# Designing a minibinder for a bacterial Rrf2 family protein

The starting design is a 94-residue minibinder that rests its first and third helices against a bacterial Rrf2 family protein, with a loop reaching alongside.

Target: MLSQTVGYAIRALTYLARMKDRPVLVREISEATNTPYAFLAKIINTLGRKQFVVTQRGIRGGISLARKPESITLCELCAALDDPLLNKRCILGMPDCSDKNGCPIHRFWKNHRKEEIEFLSKTTLADIATILDRQKRAQERKHKKNQ

Starting binder: SKKRKKRIIEFVKKDMLEYAKFLGVEELESKEERENFLAEMVGDGSDVEILVDSYQLEFEDDDDDEEFSDEEFEELVQAARDEFLEAAKKKFVN

Predicted structure:
């Protein structure tokens, strides 16, 4: 399962994707995504070091995407944020867990992770932005009907 | 400017307090556990540095957007760390 950190990162990056190339201050992202400012600032700092975002200084500066949303996979974000999903450690904490030991628990979780990783490698930030936009439109139609 | 520095310290303090709550400091039972958690949260100060740097960008204006010297920046980070820890001890420990 995706970590809380990756989840907040995806929310921040999809917000930036909707702004196209307009720089956005961290405070605006924090408010729009309901993410604590300090947590978000840490995430943005890491993503900047990994070249997912860039910071423009000066008047009307802010944060923007460094790459097209279509080129950013969820798997890359998991790797950049050291998500445990990509960690091959034994789920039971055993020191010698590997393919060579024939552990059935290891084989099960390896296959499960392979399927999850395959999905994350094919899913882009642009795909997530489209899904979230459809959900927002559906909610707006529901509120209009109930008024 | 001194007004800008004070504003940065206040916002760093506020957001670090919110972050401590988000991380679950209030779920710790003993005062000692809470105090240790807050100390570890500050660590070597790198999270505070990130926040100070972020708020430099947030509070830039036309008349006073000069970057802090390395010395001024370090002093600001230390001041923000100290103010956070003092406020956090009041709020979560004492």

All structures and binding outcomes here are predictions from modeled complexes, not measurements. Each round alters the reference, the best design so far, and is compared with it. Residues belong to the binder unless marked as the target's.

## Round 1: Phe22 to Met, Ile50 to Val

Problem: Methionine goes in place of Phe22, which touches target Tyr8, Pro36 and Phe39, and valine in place of Ile50, which touches target Ala41, Lys42 and Asn45. What is the predicted effect on binding?

Solution: Decline, and a large one. No reliable pose emerges. Losing both an aromatic ring and a methyl group may leave too little packing.

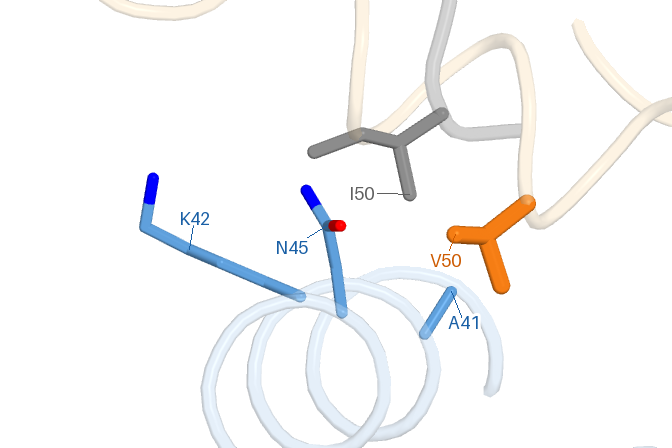
Valine in place of Ile50 near target Ala41, Lys42 and Asn45, with the old side chain gray, the new orange and target residues blue. The close-ups each come from a single predicted structure, whose polar contacts are dashed; a bond that most other predictions lack is treated as absent in the text.

## Round 2: Tyr55 to Gly, Glu67 to Ala

Problem: Glycine goes in place of Tyr55, which lies against target Tyr37, and alanine in place of Glu67, which grazes target Arg57. Is predicted binding better or worse?

Solution: Far worse, with placement uncertain. Glycine removes a ring and may loosen the third helix.

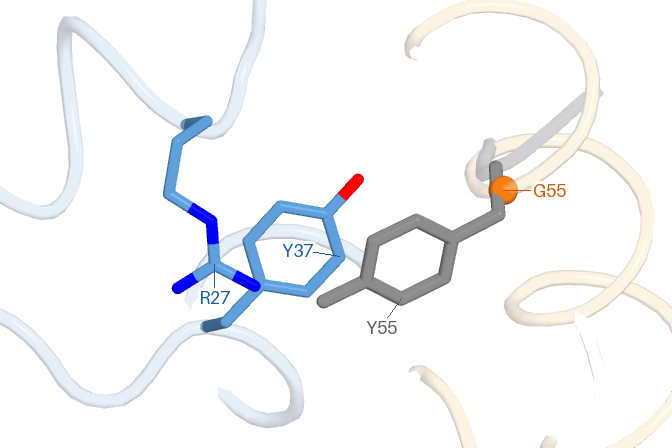
Glycine in place of Tyr55, overlaid on the earlier pose, near target Arg27 and Tyr37.

## Round 3: Phe22 to Val, Gln56 to His

Problem: Valine goes in place of Phe22, and histidine in place of Gln56, which brushes target Arg57. How does predicted binding shift, if at all?

Solution: Sharply downward, without a dependable pose. Valine is probably too short for the phenylalanine's aromatic patch, though histidine may contribute.

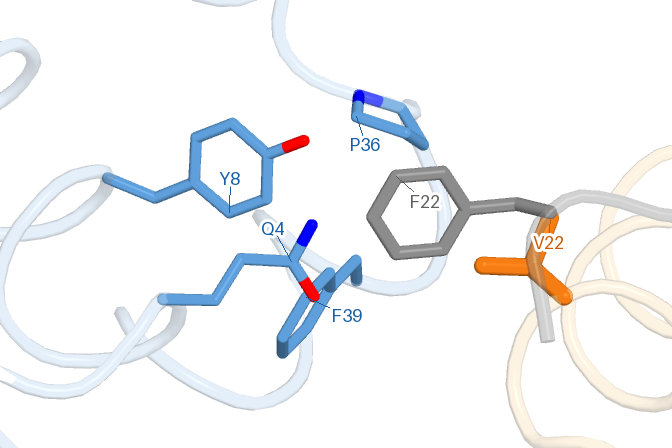
Valine in place of Phe22 near target Tyr8, Pro36 and Phe39.

## Round 4: Asp47 to Asn, Glu60 to Ala, Asp62 to Gln

Problem: Asparagine goes in place of Asp47, alanine in place of Glu60 and glutamine in place of Asp62. The old residues respectively form a salt bridge with target Lys42, hydrogen-bond to target Gly58's backbone and touch target Ile59. Does this strengthen predicted binding?

Solution: No, it gets much weaker, and the pose is unresolved. Removing three negative charges, including the lysine's partner, plausibly hurts on this basic surface.

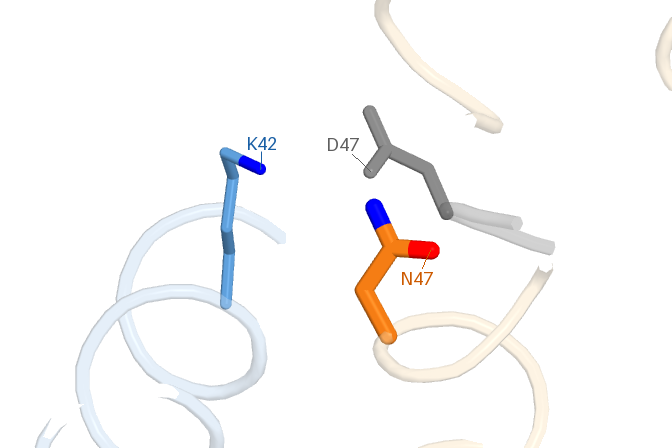
Asparagine in place of Asp47 near target Lys42.

## Round 5: Glu33 to Asp, Ser54 to Asn, Glu60 to Asp

Problem: Aspartate goes in place of both Glu33, which has no steady target contact, and Glu60, beside target Gly58. Asparagine goes in place of Ser54, which hydrogen-bonds to target Tyr37. Is predicted binding gained or reduced?

Solution: Greatly reduced, with no trustworthy pose. Asparagine's polar amide may suit its largely nonpolar surroundings poorly.

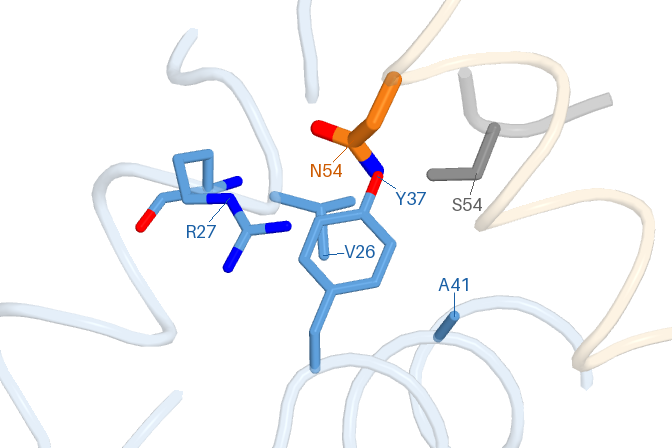
Asparagine in place of Ser54, overlaid on the earlier pose, near target Val26, Tyr37 and Ala41.

## Round 6: Ile50 to Thr, Leu57 to Asp

Problem: Threonine goes in place of Ile50, by target Ala41, and aspartate in place of Leu57, which touches target Leu25 and Gly62. What verdict describes the predicted effect?

Solution: Decline, a steep one. The binder finds no convincing position, perhaps because two hydrophobic contacts turn polar.

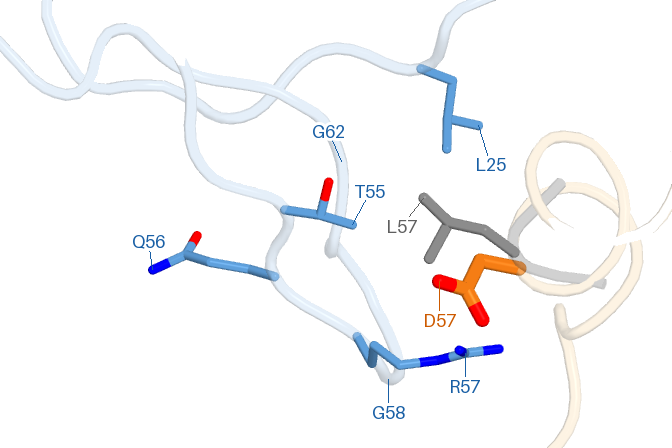
Aspartate in place of Leu57, overlaid on the earlier pose, near target Leu25, Thr55 and Gly62.

## Round 7: Asp62 to Lys, Glu67 to Ile

Problem: Lysine goes in place of Asp62, against target Ile59, and isoleucine in place of Glu67, skimming target Arg57. Is binding expected to be better or worse?

Solution: Neither; it should be similar. Lys62 still touches target Ile59, Ile67 makes no lasting contact, and Ile50 leaves target Lys42. These loop charges seem dispensable.

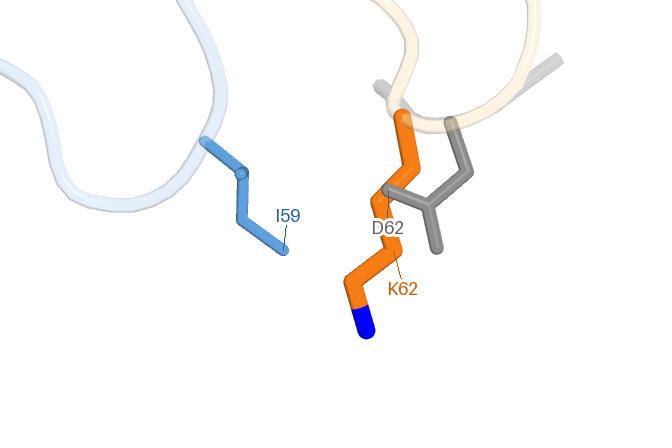
Lysine in place of Asp62 near target Ile59.

## Round 8: Leu28 to Lys, Ser54 to Met, Phe59 to Tyr

Problem: Lysine goes in place of Leu28, methionine in place of Ser54 and tyrosine in place of Phe59. Only the serine steadily touches the target, at its Tyr37. Which way, if any, does predicted binding shift?

Solution: Upward, and this becomes the reference. Met54 nestles against target Val26, Tyr37, Ala41 and Ile44, Tyr59 meets target Arg27, and Lys28 stays clear. Phe11 gains contact with target Tyr37 as Tyr55 loses it, and Glu60 loses its hydrogen bond. Filling the hydrophobic pocket probably helps, though no substitution is tested alone.

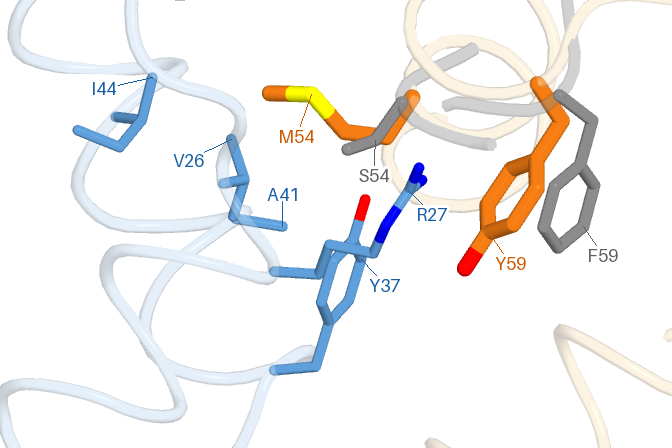
Methionine in place of Ser54 and tyrosine in place of Phe59 near target Val26, Arg27, Tyr37, Ala41 and Ile44.

## Round 9: Glu58 to Tyr, Glu60 to Ile

Problem: Tyrosine goes in place of Glu58, which hydrogen-bonds to target Tyr37 and the backbone of target Val26 and Arg27. Isoleucine goes in place of Glu60, now only grazing target Gly58 and Ile59. Is the predicted hold stronger?

Solution: No, it is far weaker, with no reliable pose. Tyrosine probably cannot reproduce the carboxylate's hydrogen bonds.

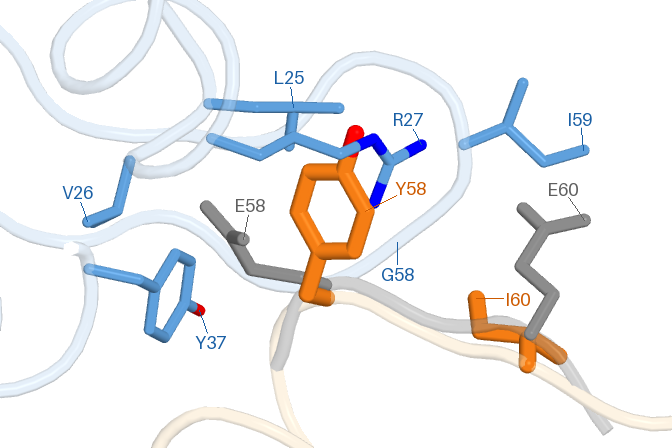
Tyrosine in place of Glu58 and isoleucine in place of Glu60, overlaid on the earlier pose, near target Val26, Arg27, Tyr37 and Gly58.

## Round 10: Phe22 to Met, Leu57 to Ile

Problem: Methionine goes in place of Phe22, on target Tyr8, Pro36 and Phe39, and isoleucine in place of Leu57, now against target Thr55 and Arg57. Is predicted binding gained or reduced?

Solution: Reduced. Ile57 keeps both neighbors, but Met22 misses target Tyr8 and Met54 loses target Ala41. The missing ring is a likely cause.

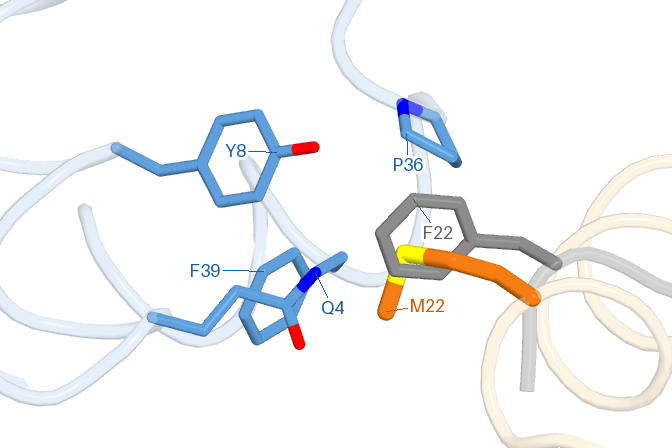
Methionine in place of Phe22 near target Tyr8, Pro36 and Phe39.

## Round 11: Asp15 to Asn, Asp62 to Pro

Problem: Asparagine goes in place of Asp15, against target Tyr37, and proline in place of Asp62, now without steady target contact. What is the predicted effect?

Solution: Improvement, making this the reference. Asn15 keeps its contact, and Pro62 settles against target Arg57 and Gly58. Proline may steady the loop, or a neutral amide may better suit the tyrosine ring.

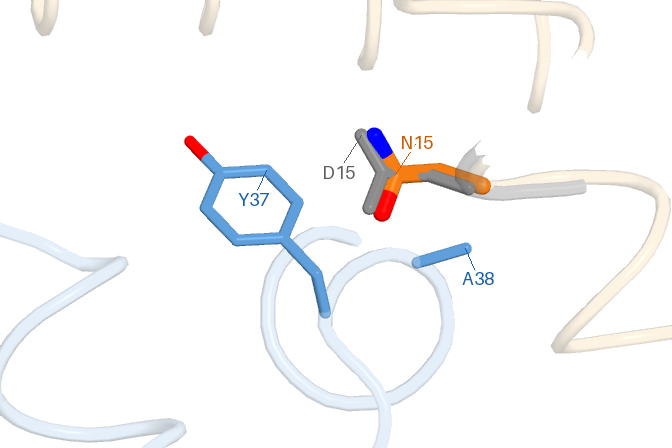
Asparagine in place of Asp15 near target Tyr37 and Ala38.

## Round 12: Leu57 to Phe, Glu58 to Val, Tyr59 to Trp

Problem: Phenylalanine goes in place of Leu57, valine in place of Glu58 and tryptophan in place of Tyr59. The old residues respectively touch target Thr55 and Arg57, hydrogen-bond around target Val26, and lean on target Arg27. Is predicted binding better or worse?

Solution: Much worse. Phe57 keeps only target Arg57, Val58 makes only glancing contacts and Trp59 disengages. Met54 and Pro62 also lose contacts. Losing the glutamate's hydrogen bonds probably matters.

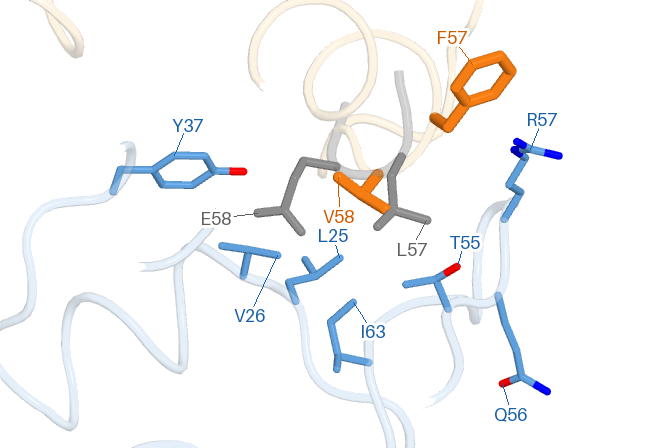
Valine in place of Glu58 and phenylalanine in place of Leu57 near target Leu25, Tyr37, Thr55 and Arg57.

## Round 13: Phe11 to Tyr, Met54 to Asn, Asn94 to Gln

Problem: Tyrosine goes in place of Phe11, on target Tyr37, asparagine in place of the pocket-filling Met54, and glutamine in place of Asn94, off the interface. How does predicted binding shift, if at all?

Solution: Steeply downward. Tyr11 and Tyr59 gain hydrogen bonds to target Tyr37 and Arg27 respectively, but Asn54 only skims the pocket and other contacts slip. The new bonds apparently cannot replace hydrophobic packing.

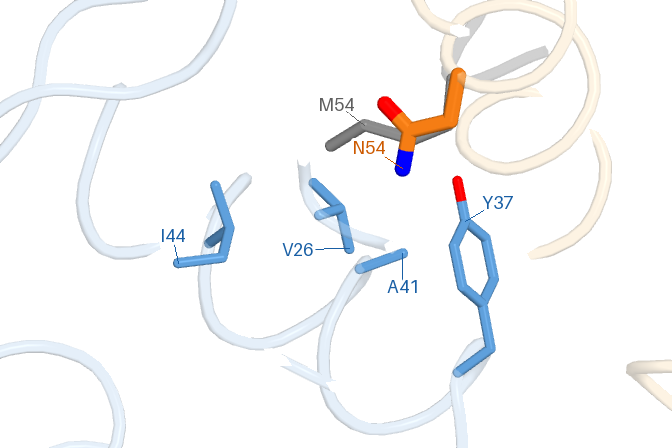
Asparagine in place of Met54 near target Val26, Tyr37, Ala41 and Ile44.

## Round 14: Met54 to Phe, Leu57 to Met

Problem: Phenylalanine goes in place of Met54, in the pocket beside target Tyr37, and methionine in place of Leu57, on target Thr55 and Arg57. Does this strengthen predicted binding?

Solution: No, it stays roughly level, and the reference stands. Phe54 adds target Asn45 and Met57 adds target Ile63, while Pro62 loses target Gly58. Both sites seem to accept another large hydrophobic residue.

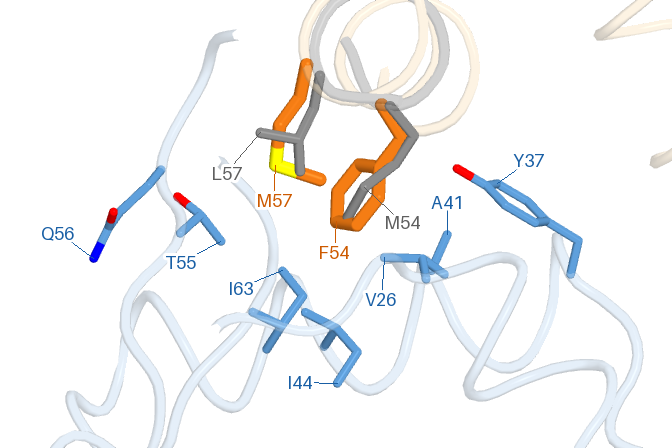
Phenylalanine in place of Met54 and methionine in place of Leu57 near target Tyr37, Ile44, Thr55 and Ile63.

## Round 15: Leu51 to Tyr, Leu57 to Ala

Problem: Tyrosine goes in place of Leu51, on target Tyr37 and Ala38, and alanine in place of Leu57, on target Thr55 and Arg57. Is predicted binding gained or reduced?

Solution: Greatly reduced. The binder shifts, putting Tyr51 on target Ala38 and Ala41, and Ala57 on target Gly61. Ser46 gains hydrogen bonds, but Phe22 and Met54 lose packing. Added bulk at one site and less at the other may unseat the helix.

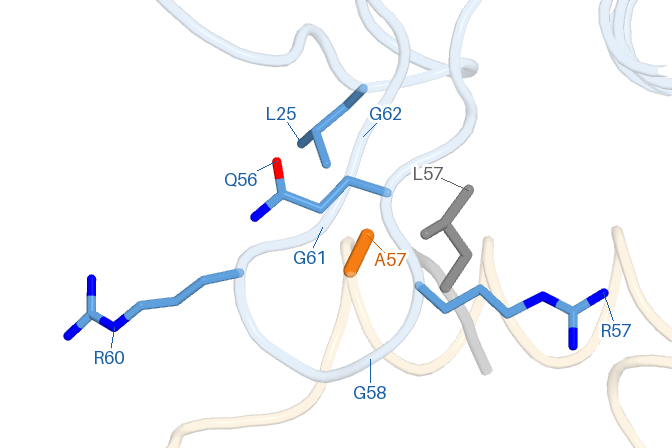
Alanine in place of Leu57 near target Arg57 and Gly61.

## What this target wants

The best design comes from round 11 and carries Asn15, Lys28, Met54, Tyr59 and Pro62. It is predicted to bind far better than the start.

Final binder: SKKRKKRIIEFVKKNMLEYAKFLGVEEKESKEERENFLAEMVGDGSDVEILVDMYQLEYEDPDDDEEFSDEEFEELVQAARDEFLEAAKKKFVN

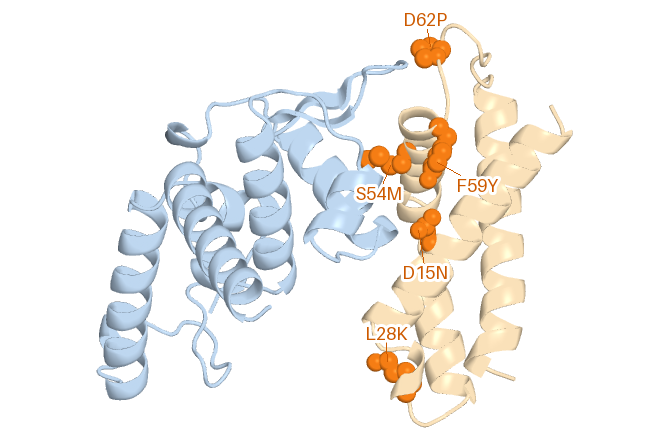
The final complex, target pale blue and binder pale orange, with side chains that differ from the start as orange spheres.

Substitutions always come in groups, so individual roles are inferred. The predictions favor hydrophobic packing around target Tyr37: methionine or phenylalanine at binder position 54, supported by Ile50 and Leu51, with leucine or methionine at 57. They also favor the Phe22 ring against target Tyr8, Pro36 and Phe39, Glu58 hydrogen-bonding to the target backbone, and Asp47 paired with target Lys42. Asn15, Tyr59 and Pro62 accompany predicted gains.

The predictions argue against asparagine at 54, small or polar residues at 50 and 57, and giving up either Phe22 or Glu58.